# Designing a minibinder for a (2Fe-2S)-binding protein

The target is a (2Fe-2S)-binding protein from an Omnitrophica bacterium.

Target sequence: MIDVVFDPWDLTGKGEEGDSLLEIALEHGIPLQHACGGDAVCSTCAVRVIKGEVALSDMEDLEEETLDKLLPDRTANTRLACQTRIVLESRATLVRVISLEEQRLPSA

Starting design: DQNIEEAMIIFEILLAMIEILEDLIEEAKQNGRDAEELEEIKQIALRMAKRYRRYLKKNKKKQ

Folding the sequences together gives this model.
């Protein structure tokens, strides 16, 4: 089991290997947007990975194509939360991501 | 087996290194400093860690 922190809310979900970041957020009541329902055809679930990239699945072609189309100016650590899954449950690893749609909210 | 145990230790070291690098990269960016060299080192460590993770998963069923 691994902790996944979602900024800007600073809310933590707990994930297991195979869980997507979106699934973790929804199971823990974290208001991560997902307009397409997790089908990788929108960018509303887009997150930037701050910490824990080693615990996350590699980007597949579909995710990359969607990001290229919808977020062409993205940073290298940008992922779609619906397409990004936990692949490592090590306790030494914590995952932290920040929602691109919500990152403009005031933070402390 | 001894090879699997050594790989587990190396993997844990790589995880710790990556965690430290990610903290340093974030700190540098928050202070407006360049993190390019740290990001390059992190990518090397990530590639190594992913190879060890695959090796350990493949050999898990031998136990």
């Amino acid at each position: 089991m691994i902790d996944v922190v979602f900024d800007p809310w600073d809310l933590t979900g707990k994930g297991e290997e195979g869980d997507s970041l979106l699934e973790i957020a929804l199971e823990h009541g974290i208001p991560l947007q997902h307009a397409c329902g997790g089908d990788a055809v929108c960018s509303t679930c887009a997150v930037r990975v701050i910490k824990g990239e080693v615990a996350l699945s590699d980007m597949e072609d579909l995710e990359e194509e969607t990001l290229d189309k919808l977020l062409p100016d993205r940073t290298a650590n940008t992922r779609l939360a619906c397409q990004t899954r936990i692949v490592l449950e090590s306790r030494a690893t914590l995952v932290r991501v920040i929602s691109l749609e919500e990152q403009r909210l005031p933070s402390a | 087996d001894q090879n699997i145990e050594e790989a587990m230790i190396i993997f844990e070291i790589l995880l710790a290194m990556i965690e430290i690098l990610e903290d340093l990269i974030e700190e540098a960016k928050q202070n407006g400093r360049d993190a390019e060299e740290l990001e390059e080192i992190k990518q090397i460590a990530l590639r190594m860690a992913k190879r060890y993770r695959r090796y350990l998963k493949k050999n898990k069923k031998k136990q």

Every structure and every effect on binding described here is a computed prediction, not a laboratory measurement.

## The two helices and the target's K51 region

We begin with M48I in the binder's second helix, and predicted binding is unchanged. Neither methionine nor isoleucine holds a steady contact with the target. Elsewhere, the binder's R53 gains a hydrogen bond to the backbone of target V54, with no evident benefit. The starting sequence remains our working design.

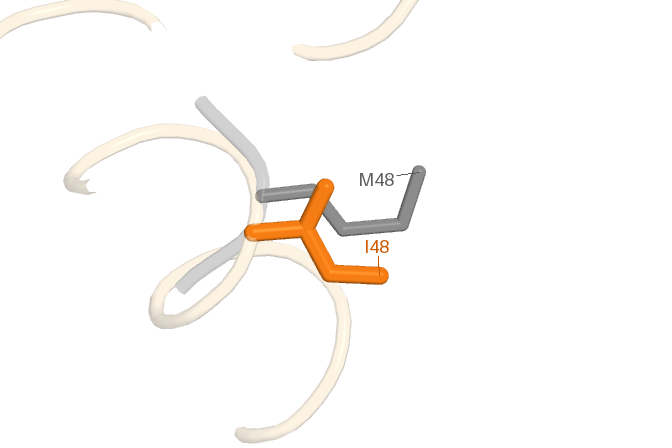
The M48I site, with no target residue near enough to draw; close-ups show old side chains in gray, new ones in orange and target residues in blue. Throughout, dashed lines are the polar contacts of just the one model drawn; the text follows the consensus of the predictions, so the two can differ.

Next comes E22Q+D23E in the first helix, which is predicted to bind worse. In the working design, E22 lies against target K51 and hydrogen-bonds to the backbone of G52 and E53, while D23 forms a salt bridge with K51. The variant cannot be placed reliably on the target. Both substitutions look mild, but removing one charge and moving another outward may upset the fit around that lysine.

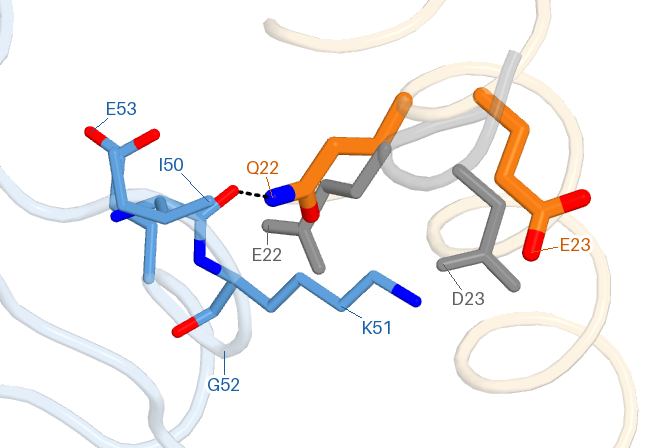
E22Q+D23E beside target I50, K51, G52 and E53.

With N3A, predicted binding stays about the same. This position, at the start of the first helix, has no lasting contact with the target as either asparagine or alanine. We keep the asparagine.

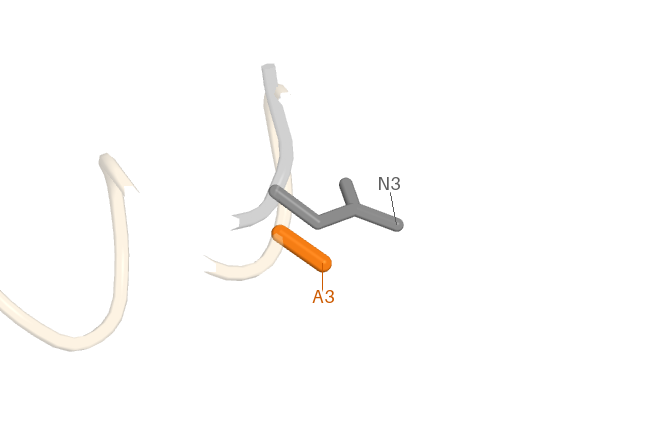
The N3A site, with no target residue close enough to show.

The fourth trial, E22Y+E26L+L46Y, is predicted to bind worse. It replaces the glutamate beside target K51, another that rests on target I50, and a second-helix leucine that covers target E53 and V54. No dependable bound structure emerges. The tyrosines may be too bulky here, but we cannot single out any of the three substitutions.

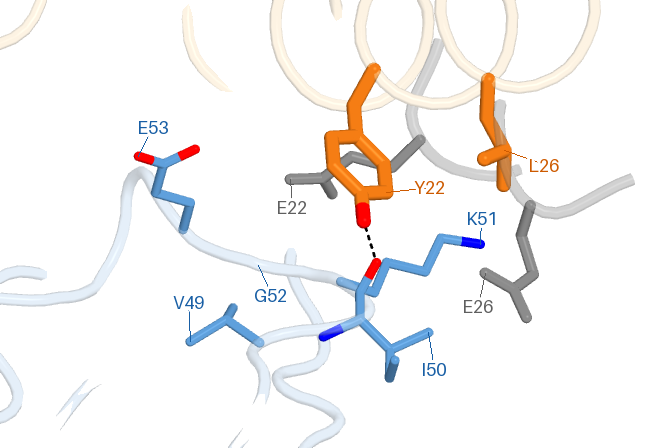
E22Y+E26L near target V49, I50, K51, G52 and E53.

Q43K, in the second helix, leaves predicted binding essentially unchanged. The glutamine only grazes target E53. We might expect a lysine to pair with that acid, but it forms no steady contact, so we leave it behind. An opposite charge nearby does not guarantee a salt bridge.

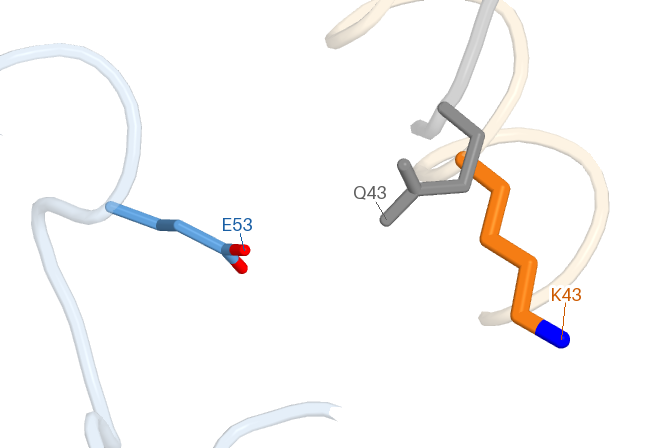
Q43K and target E53.

For E19D+E26K+L46Q, predicted binding is reduced. The binder's E19 had formed a salt bridge with target K51, and aspartate has a shorter reach. The new lysine brings positive charge toward the same region, while glutamine puts a polar group where leucine covered target V54. Any of these could matter, and the variant's placement is too uncertain to say which.

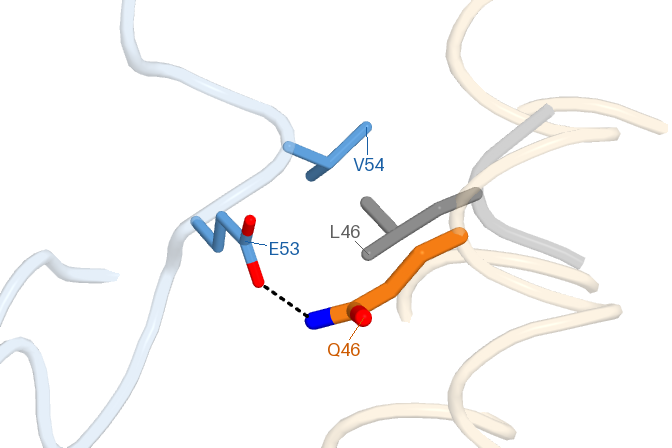
L46Q beside target E53 and V54.

E19Y+E22W+R53E is predicted to bind worse. Large aromatics replace two acids that met target K51, and the binder's R53, which lay against target V87, reverses its charge. Again the complex is poorly defined. Lost charge pairing and crowding are both plausible, and we still have the starting sequence as our working design.

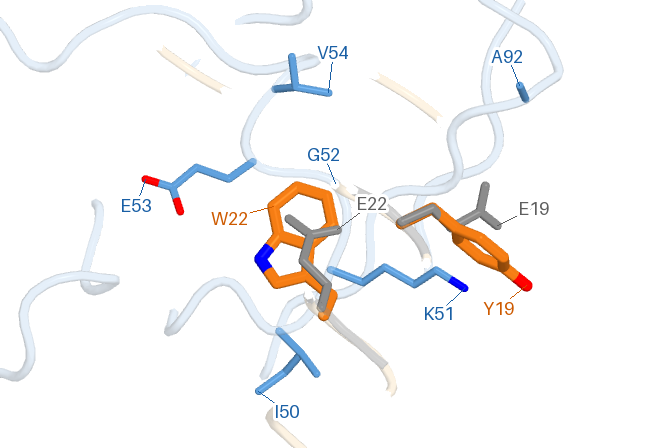
E19Y+E22W laid onto the earlier design's pose, with target I50, K51, G52, E53, V54 and A92.

## Around the target's E53 and V54

Now we try K42Y+Q43Y in the second helix, and predicted binding is improved. K42 had packed against target E53 and formed a salt bridge with it, whereas Y42 just brushes that residue. Y43 reaches a new partner, target A76, and the binder's R53 gains a hydrogen bond to the backbone of target V54.

The added packing may outweigh the lost salt bridge, although neither tyrosine is tested alone. The hydrogen bond is a doubtful explanation by itself, since it also appeared with M48I. Both tyrosines enter the working design.

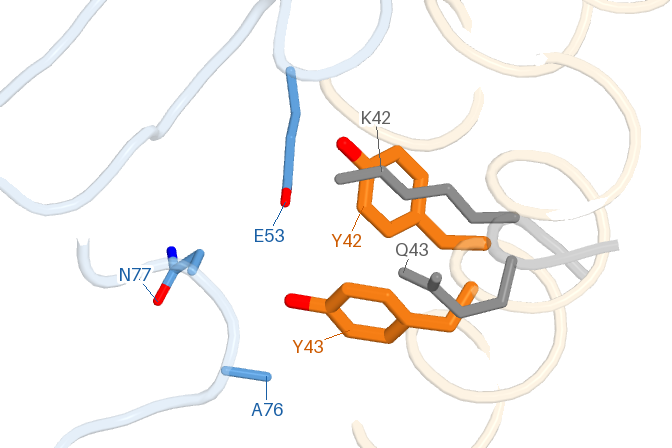
K42Y+Q43Y with target E53, A76 and N77.

I18L+L46M makes no appreciable difference to predicted binding. Leucine 18, in the first helix, sits against target V54 as isoleucine did, and methionine 46 covers target E53 and V54 as leucine did. The pair preserves both hydrophobic character and contacts, and we do not adopt it.

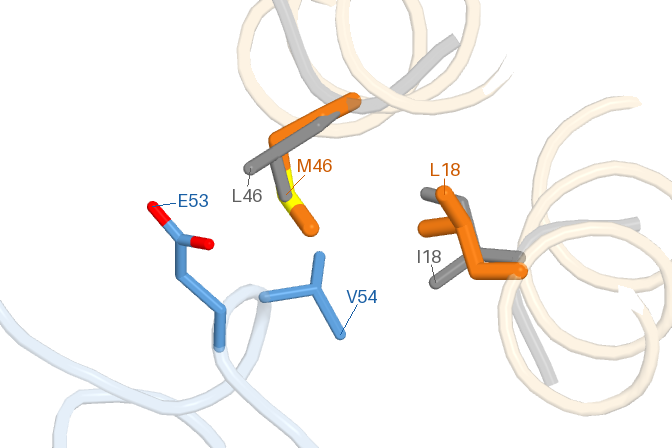
I18L+L46M around target E53 and V54.

E22P is predicted to bind far worse. The glutamate was resting on target K51 and hydrogen-bonding to the backbone of G52, and without it no reliable binding position is found. Proline cannot make that side-chain bond, and it also tends to distort a helix. Every variant that replaces E22 fares worse, which suggests the glutamate matters, though only this trial changes it alone.

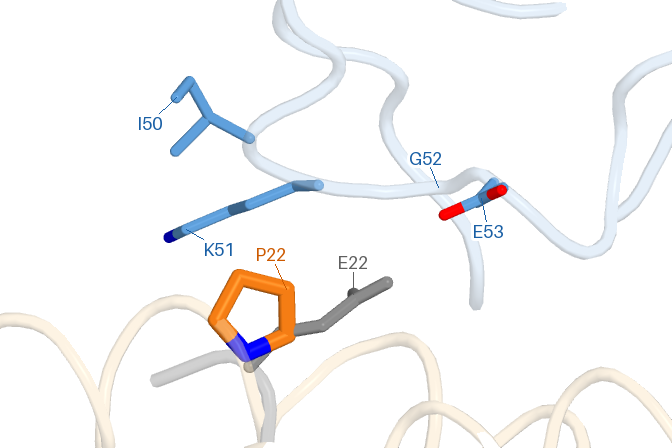
E22P laid onto the earlier design's pose, beside target I50, K51, G52 and E53.

With R53K, predicted binding is reduced. In the working design, this arginine hydrogen-bonds to the backbone of target V54 and L56, forms a salt bridge with D58 and leans on V87. The lysine variant has no well-defined placement. Because the charge is preserved, we can infer that charge alone is insufficient: arginine's broad guanidinium group can bridge acceptors that lysine's single amino group probably cannot.

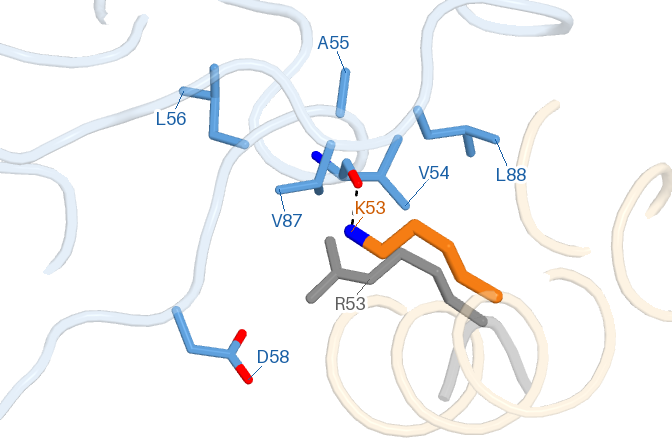
R53K among target V54, A55, L56, D58, V87 and L88.

## The hydrophobic contacts and the target's D58

E26I, in the first helix, is predicted to bind better. By this stage the glutamate makes only glancing contact with target I50, whereas isoleucine settles against both I50 and K51. A nonpolar side chain plausibly suits I50 and the hydrocarbon stem of the lysine. The earlier leucine at this position came with two other substitutions, so it does not contradict that reading. We carry I26 forward.

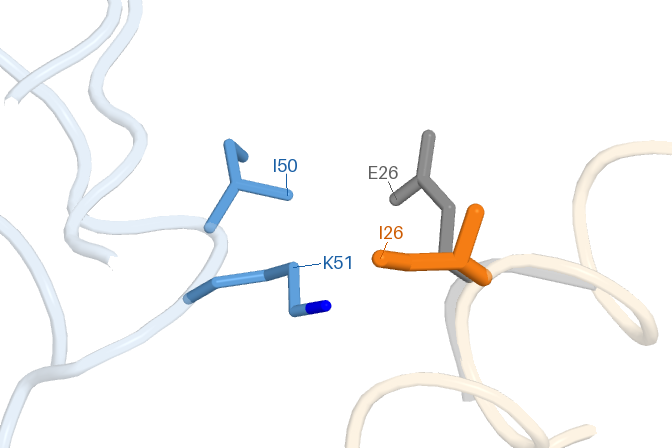
E26I beside target I50 and K51.

For K50E+R53I, predicted binding is greatly reduced. The binder's K50 had lightly touched target E53 and D58, and its replacement puts a negative charge close to D58. Isoleucine 53 finds target L88 but loses the arginine's backbone hydrogen bonds, salt bridge and contact with V87. The likely lesson is that a new hydrophobic contact cannot pay for repulsion and lost polar bonds together.

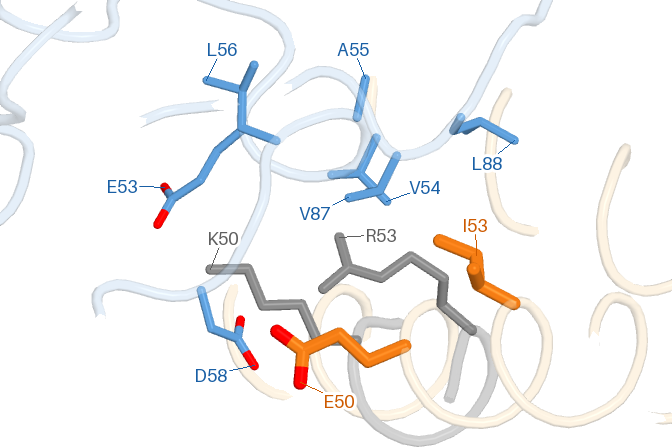
K50E+R53I with target E53, V54, A55, L56, D58, V87 and L88.

We return to I18L, this time alone, and predicted binding is improved. Both side chains rest on target V54, so the contacts do not explain the gain. Leucine's different branching or greater preference for helices may help. Its earlier neutral result included L46M and came before E26I, so either difference could account for the contrast. L18 joins the working design.

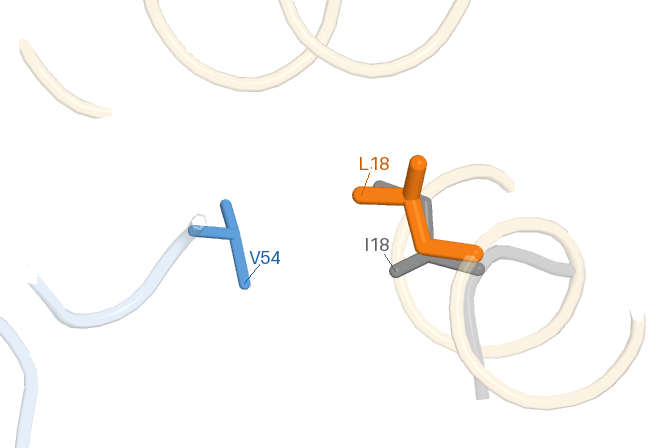
I18L and target V54.

F11L+L15N+Y43R is predicted to bind much worse. In the first helix, F11 had packed against target L88 and L15 against V54, while Y43 in the second helix lay on target A76. The variant shrinks the first side chain, makes the second polar and charges the third, and it has no trustworthy bound arrangement. Loss of hydrophobic packing is a reasonable inference, though we cannot divide the effect among them.

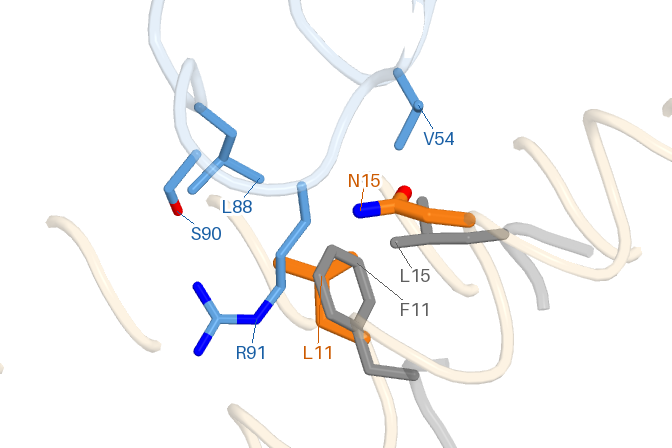
F11L+L15N near target V54, L88, S90 and R91.

## The binder's loop and helix ends

D34S leaves predicted binding about where it was. The position lies in the loop between the helices, and neither aspartate nor serine engages the target steadily. The working design keeps D34.

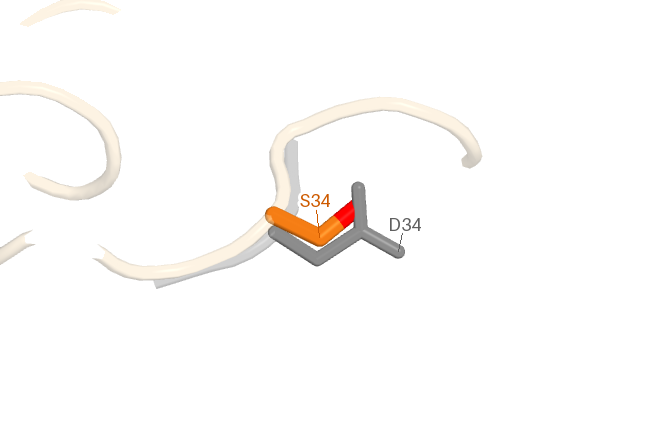
The D34S site, with no target residue within drawing range.

With E5R+K58E+N59Q, the binder is predicted to bind better. Position 5 lies early in the first helix, and positions 58 and 59 lie late in the second. None has a steady target contact before or after, so the contacts offer no explanation. An indirect effect on the helices or on charge distribution is possible. We keep all three.

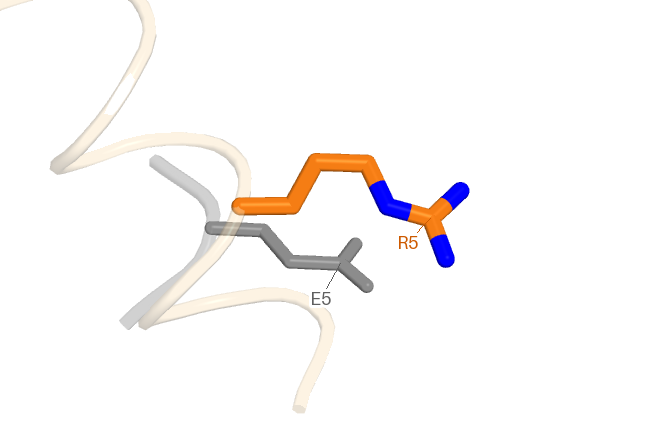
The E5R site, with no target residue near enough to appear.

## What the target wants from a binder

The best design overall carries E5R+I18L+E26I+K42Y+Q43Y+K58E+N59Q. It is predicted to bind far better than the starting design, and its interface is modelled with confidence.

Final design: DQNIREAMIIFEILLAMLEILEDLIIEAKQNGRDAEELEEIYYIALRMAKRYRRYLKEQKKKQ

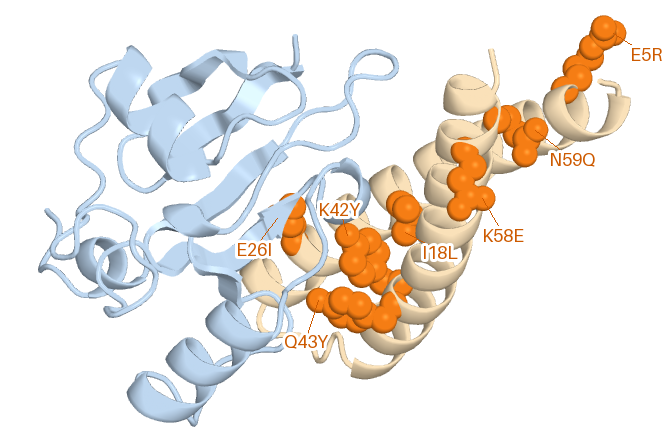
The whole final complex, with the target in pale blue, the binder in pale orange and side chains that differ from the start as orange spheres.

The predictions favor hydrophobic cover for target V54, supplied by the binder's L15, L18 and L46, with F11 against target L88. Around target K51, they favor a mixture: the binder's E22 bonds to the backbone of G52, D23 pairs with the lysine's charge, and I26 packs against the lysine and I50.

Target D58 calls for positive partners, here the binder's K50, R53 and R54. Position 53 appears to need arginine specifically, which also bonds to the backbone of target V54 and L56 and rests on V87. Tyrosines at binder positions 42 and 43 are favored as a pair, although neither is among the final model's main contacts.

The predictions argue against proline at binder position 22 and against replacing R53, even with lysine. On the evidence of combined substitutions, they also discourage bulky aromatics at 22, an acid facing target D58, and polar side chains at 15 or 46, where the binder covers target V54.